User: The target is a polymerase beta nucleotidyltransferase domain-containing protein from the Bacteroidota/Chlorobiota group.

Target sequence: MTKRKSEILSAITERLVKQFSPSKIYLFGSYAWGIPTKESDIDILILLSESIEPKARRAATAYKALRDFTDFPIDILVRTSEEFVPYSKVAATLHYKIANQGIVLYEE

Starting minibinder: MFYRYYRPYLDSKTSSSYLKFVKAFFRYQKRNKRKLKKAKKNGESPEVIKYYEDEIKDSLEEFEELEKVVEEEIKKKKQ

Computed backbone of the complex, before any changes:
């Protein structure tokens, strides 16, 4: 992770914290457990305690909040604890990998 | 994880970006349907089977809702 990418990631994190007041934000994918290239997404999971919105609308809101961050492709998932925690215990799932190998960018 | 190509579609709203988003969705659905079939054949746990069932159902709902967001923005822009 370059110094510039780390600064951009911190700015993205601050923006998402203001938007969602999340319980946690994870970095996942190649930046967390792989070898990223210049074309690699920044993969982020935003964990909320609860939400009345559908998953898709939360994700769209996140993408709109980050429209001015154009330097990198960004992949965003926004999940509640009820949606995330049960599957984070099932080894076959991405959720399990995020919980066990993801990097915590923010925790309340 | 078919969301990867959504941002280009949301931002540009072009036919080419839409097609990439649609292809990503269909690949994700096909993958999950294949994994569900294999999980049932292999007698995997109810939790694994439910995971793939939920992903197939939820991703369709998410895809449709993500399309609506872009369609709404296109209509607002046309005023």
């Amino acid at each position: 992770m370059t110094k510039r990418k780390s600064e951009i990631l911190s700015a993205i994190t601050e923006r998402l914290v203001k938007q969602f007041s999340p319980s946690k934000i994870y970095l996942f994918g190649s930046y967390a457990w792989g070898i990223p290239t210049k074309e690699s997404d920044i993969d982020i999971l935003i964990l909320l305690s609860e939400s009345i919105e559908p998953k898709a609308r939360r994700a769209a809101t996140a993408y709109k909040a980050l429209r001015d961050f154009t330097d990198f492709p960004i992949d965003i998932l926004v999940r509640t604890s009820e949606e995330f925690v049960p599957y984070s215990k099932v080894a076959a799932t991405l959720h399990y990998k995020i919980a066990n190998q993801g990097i915590v960018l923010y925790e309340e | 994880m078919f969301y990867r190509y959504y941002r280009p579609y949301l931002d540009s709203k072009t036919s080419s970006s839409y097609l990439k988003f649609v292809k990503a969705f269909f690949r994700y659905q096909k993958r999950n349907k294949r994994k569900l079939k294999k999980a049932k054949k292999n007698g995997e746990s109810p939790e694994v089977i439910k995971y793939y069932e939920d992903e197939i159902k939820d991703s369709l709902e998410e895809f449709e809702e993500l399309e609506k967001v872009v369609e709404e923005e296109i209509k607002k822009k046309k005023q």

Model: All structures and effects on binding here come from a prediction model, not from laboratory tests.

User: What do the binder replacements Tyr3Pro, Glu55Val and Glu65Leu do?

Model: Computed binding goes down sharply. In helix 1, Pro3 touches target Tyr63 instead of Ala59 and Leu77. In helix 3, Val55 makes no steady contact, and Leu65 loses the salt bridge to target Arg57. Proline can also disrupt helices, but this round isolates no cause.

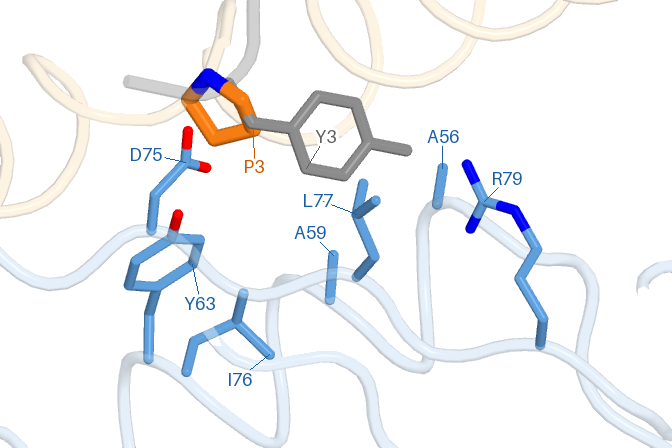
Tyr3Pro near target Ala59, Tyr63 and Leu77, with the old side chain gray, the new orange and target residues blue. Throughout, dashed lines are the polar contacts of just the one model drawn; a bond that most other predictions lack is treated as absent in the text.

User: What about Tyr51Phe, in helix 3?

Model: Computed binding holds steady. Without its hydroxyl, the ring still rests on target Tyr87 and Thr93 and adds His95, so the hydroxyl seems dispensable.

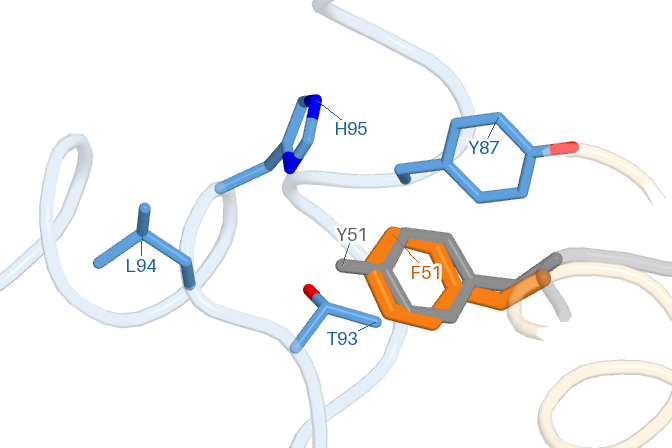
Tyr51Phe beside target Tyr87, Thr93 and His95.

User: And Arg7Ile, in helix 1?

Model: Computed binding goes down. Isoleucine keeps the contact with target Tyr63 but cannot make arginine's hydrogen bonds to the target backbone at Leu66, Phe69 and Phe72, probably explaining the loss.

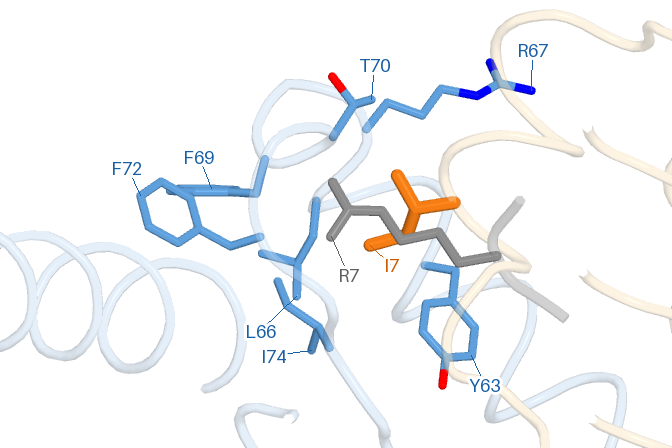
Arg7Ile near target Tyr63, Leu66, Phe69 and Phe72.

User: How does Glu62Leu, in helix 3, fare?

Model: Computed binding goes up, making this the best design so far. Leucine gives up contact with target Lys55 and a salt bridge to Arg79, keeping only Ala56. A nonpolar neighbor may suit that alanine better, though helix 1 also rearranges, bringing binder Arg7 and Leu10 against target Arg67.

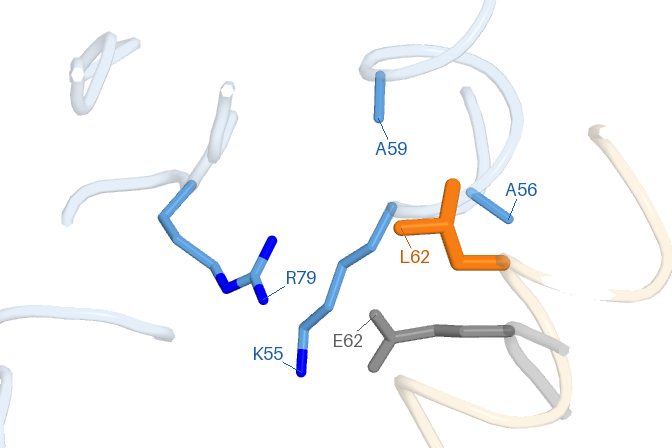
Glu62Leu near target Lys55, Ala56 and Arg79.

User: Keeping Leu62, what do Tyr51Phe, Tyr52Phe and Glu61Asp do?

Model: They raise computed binding, and all carry forward. Phe51 trades a hydrogen bond to target Leu94's backbone for packing against that residue. Positions 52 and 61, also in helix 3, still only graze target Ala92 and Ala56, respectively. Tyr51Phe alone was neutral earlier, and no single replacement can be credited.

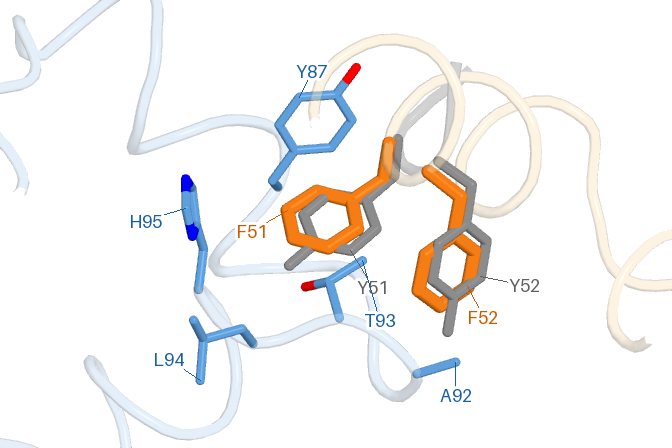
Tyr51Phe and Tyr52Phe near target Tyr87, Ala92 and Leu94.

User: From this design, what about Tyr3Glu?

Model: There is a large fall in computed binding. Glutamate leaves the ring's site on target Tyr63 and Asp75, touching Leu77 and pairing with Arg79. The binder shifts, and its Arg4 loses target Glu39 and Pro73. The ring may help position helix 1.

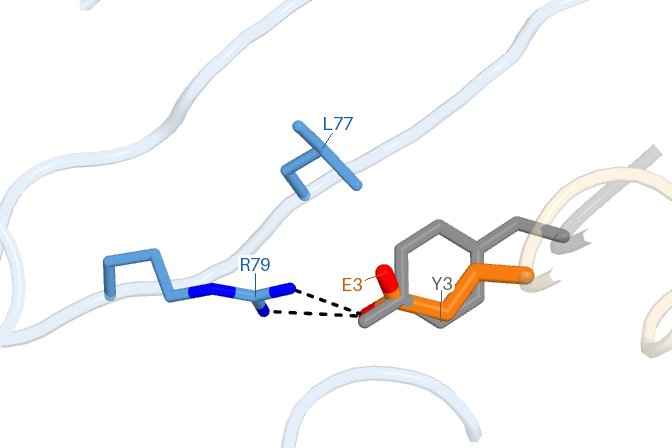
Tyr3Glu near target Leu77 and Arg79, with the old binder overlaid on the new pose.

User: And Met1Leu, at the binder's tip?

Model: Computed binding is essentially unchanged, so Met1 stays. Methionine skims target Asp41 and Asp75, while leucine settles against Asp75, a nonpolar contact that probably gains little from a charged partner.

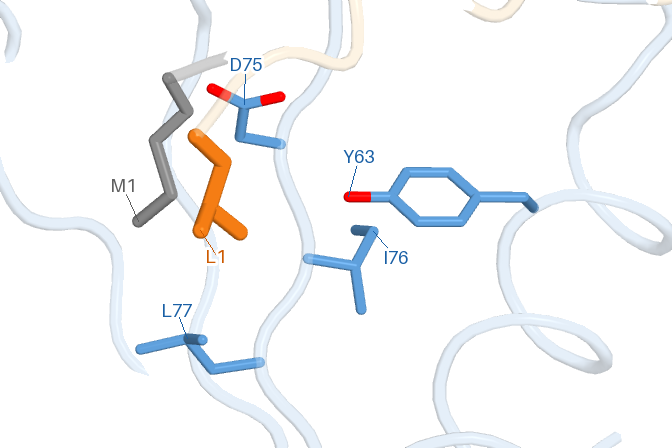
Met1Leu near target Asp75.

User: What happens with Tyr3Trp, Arg4Asp and Tyr6Trp, all in helix 1?

Model: Computed binding goes down. Trp3 spreads across target Tyr63 and a wider patch including Leu66 and Ile74, and Trp6 gains Tyr63. However, Arg4's salt bridges to target Glu39 and Asp41 give way to Asp4 facing Asp41. That repulsion may outweigh the added packing.

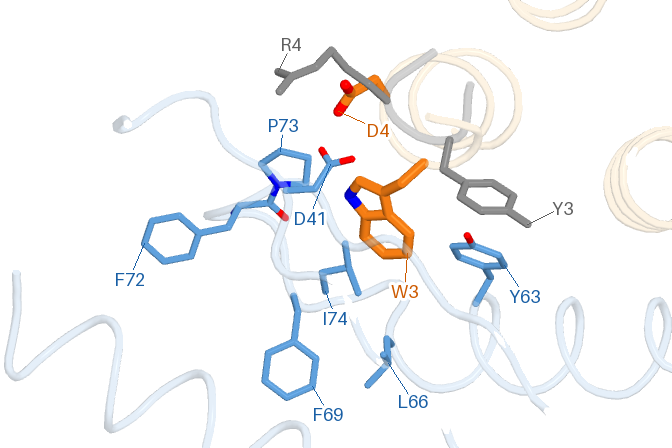
Tyr3Trp and Arg4Asp near target Asp41, Tyr63 and Ile74.

User: And Tyr3Trp with Arg7Leu and Glu65Ala?

Model: Computed binding drops steeply. The binder moves, and Trp3 now only brushes the target. Leu7 touches target Tyr63 and Arg67 without arginine's hydrogen bond to the Arg67 backbone, and Ala65 loses target Arg57. Any of these could contribute.

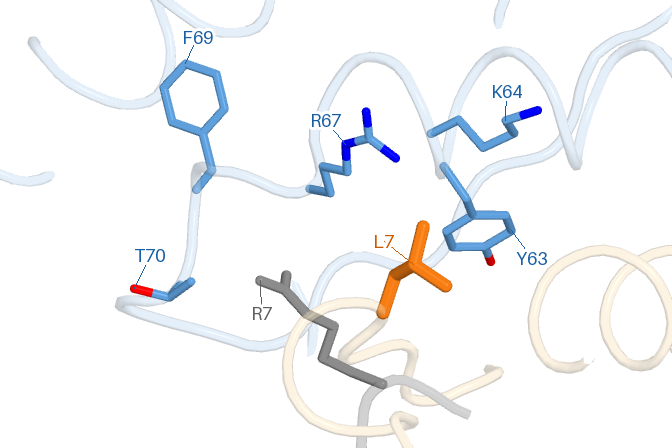
Arg7Leu near target Tyr63 and Arg67.

User: What does Lys50Glu do in helix 3?

Model: It leaves computed binding about level. Either side chain only grazes target Tyr87, so charge here seems unimportant.

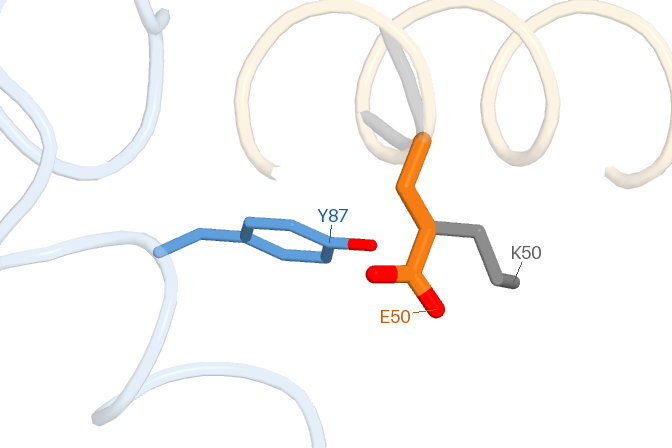
Lys50Glu beside target Tyr87.

User: How about Tyr3Val, Arg7Glu and Glu55Gln?

Model: Together they lower computed binding. Val3 keeps target Tyr63 but loses Asp75, Glu7 lets go of target Arg67, and Gln55 loses a faint touch on target His95. The looser hold of helix 1 is a plausible cause.

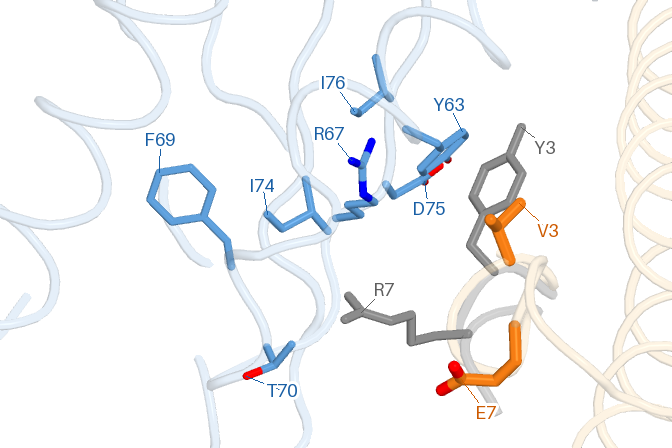
Tyr3Val and Arg7Glu near target Tyr63, Arg67 and Asp75.

User: And Lys50Phe?

Model: Computed binding hardly moves, so Lys50 remains. Phenylalanine lies against target Tyr87, which lysine only skimmed, and its backbone hydrogen-bonds to that residue. The contacts don't explain why this brings no gain.

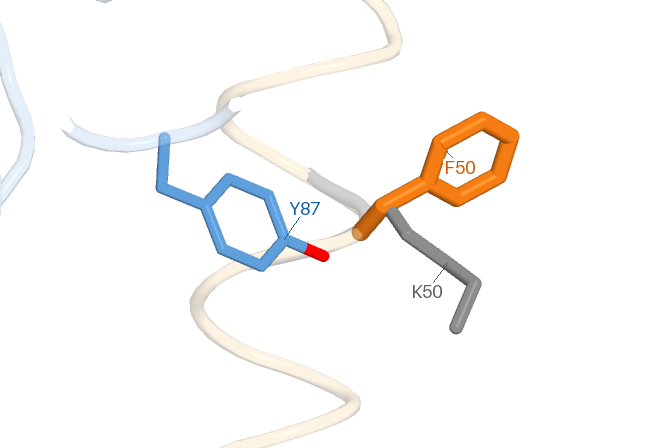
Lys50Phe beside target Tyr87.

User: What about Glu65Asp?

Model: Computed binding goes down a long way. Glutamate lies against target Ala56 and Arg57, whereas aspartate, one carbon shorter, only just reaches Ala56. Binder Arg7 and Leu10 also stop packing against target Arg67. Charge alone appears insufficient.

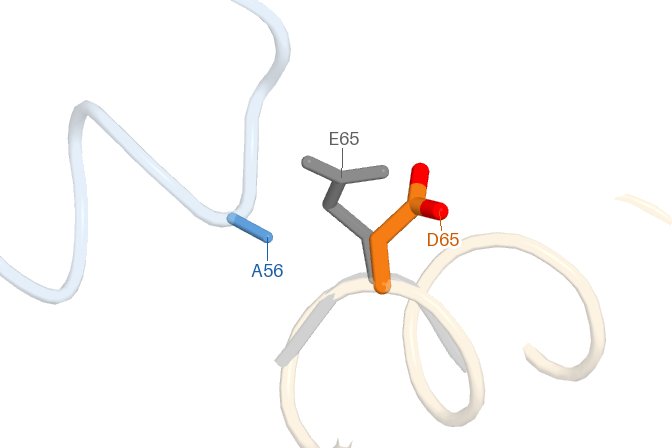
Glu65Asp near target Ala56, with the old binder overlaid on the new pose.

User: And its neighbor, with Leu66Tyr?

Model: The result is far lower computed binding. Leucine sits on target Ala60, but tyrosine meets Ala59 instead, and binder Arg4 loses its salt bridge to target Glu39. The ring may be too bulky here.

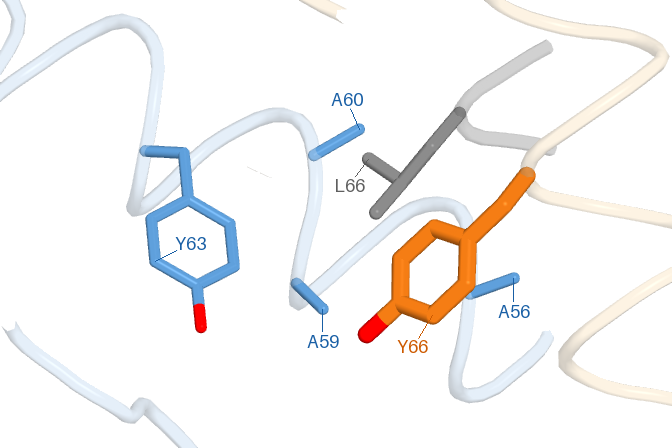
Leu66Tyr near target Ala59 and Ala60.

User: What does Glu65Ala do alone?

Model: Computed binding goes down. Alanine keeps target Ala56 but loses Arg57, again suggesting that reach matters. It costs less than aspartate, perhaps because it holds Ala56 and favors helices.

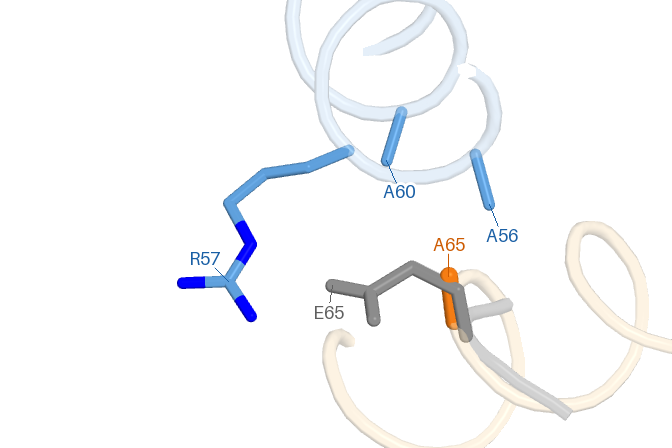
Glu65Ala near target Ala56 and Arg57.

User: How does Glu73Lys, in helix 3, fare?

Model: It reduces computed binding. A salt bridge with target Arg67 becomes a meeting of positive charges, the likely cause.

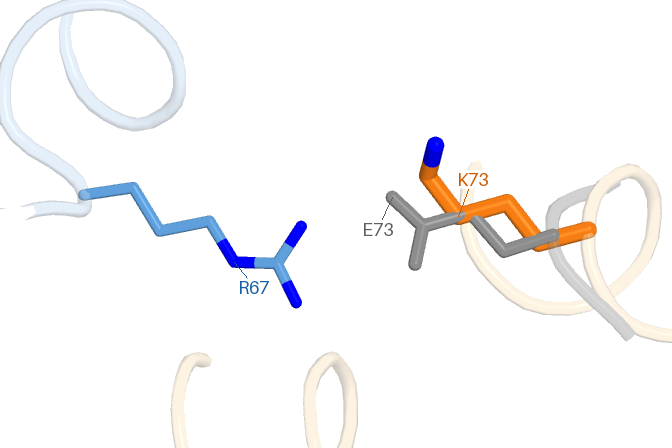
Glu73Lys beside target Arg67.

User: And Tyr3Val, Arg7His and Glu65Phe?

Model: Computed binding falls heavily. Val3 loses target Asp75, and His7 loses target Arg67. Phe65 retains target Ala56 and Arg57 and adds Ala60, though it lacks a charge to complement the arginine. Their separate effects are unknown.

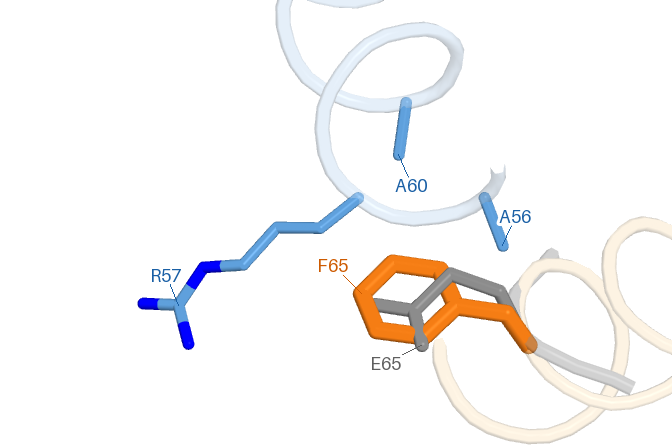
Glu65Phe near target Ala56, Arg57 and Ala60.

User: What about Arg4Gln, Glu44Lys and Phe52Tyr?

Model: Computed binding goes down greatly. Neutral Gln4 loses the salt bridges to target Glu39 and Asp41 and only brushes Pro73. Lys44, in a loop, loses a faint contact with target Ala92, which position 52 still grazes. Arg4's loss is the likeliest cause, though it isn't isolated.

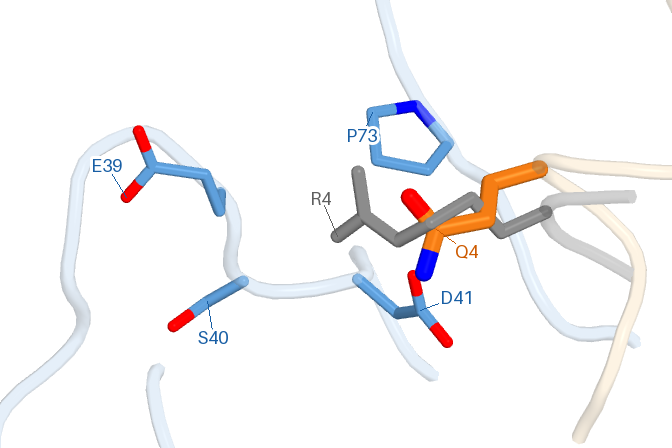
Arg4Gln near target Glu39, Asp41 and Pro73.

User: Which design is best overall?

Model: The one carrying Tyr51Phe, Tyr52Phe, Glu61Asp and Glu62Leu, with a confidently modelled interface and higher computed binding than the start.

Final sequence: MFYRYYRPYLDSKTSSSYLKFVKAFFRYQKRNKRKLKKAKKNGESPEVIKFFEDEIKDSLDLFEELEKVVEEEIKKKKQ

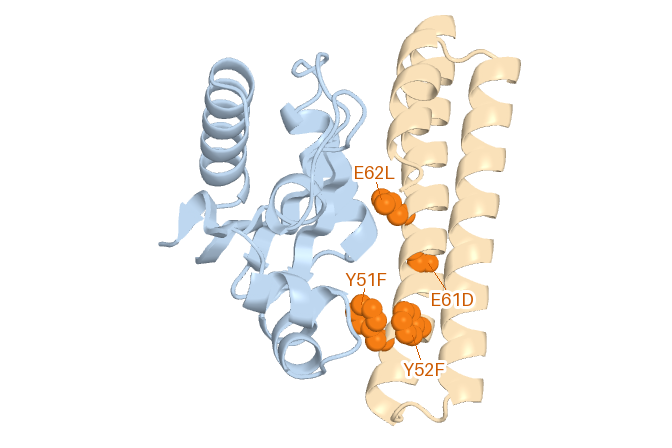
The final complex, with the target pale blue, the binder pale orange and side chains that differ from the start as orange spheres.

User: What does this target want from a binder?

Model: In helix 1, the predictions favor Tyr3's ring against target Tyr63 and Asp75, positively charged Arg4 at the target's acidic Glu39 and Asp41, and Arg7 hydrogen-bonding to the target backbone around Arg67. The support for Arg4 comes only from combined replacements.

In helix 3, they favor an aromatic ring at 51 against target Tyr87 and Thr93 through His95, and leucines at 62 and 66 on target Ala56 and Ala60. They also favor Glu65 reaching target Arg57 and Glu73 pairing with target Arg67. Binder Asp58 forms salt bridges with target Lys55 and Arg79 but is never varied, while positions 1 and 50 tolerate the replacements tried.

The predictions argue against glutamate at 3, giving up either arginine at 4 or 7, shortening Glu65, a bulky ring at 66 and positive charge at 73. Extra contacts alone do not reliably raise computed binding.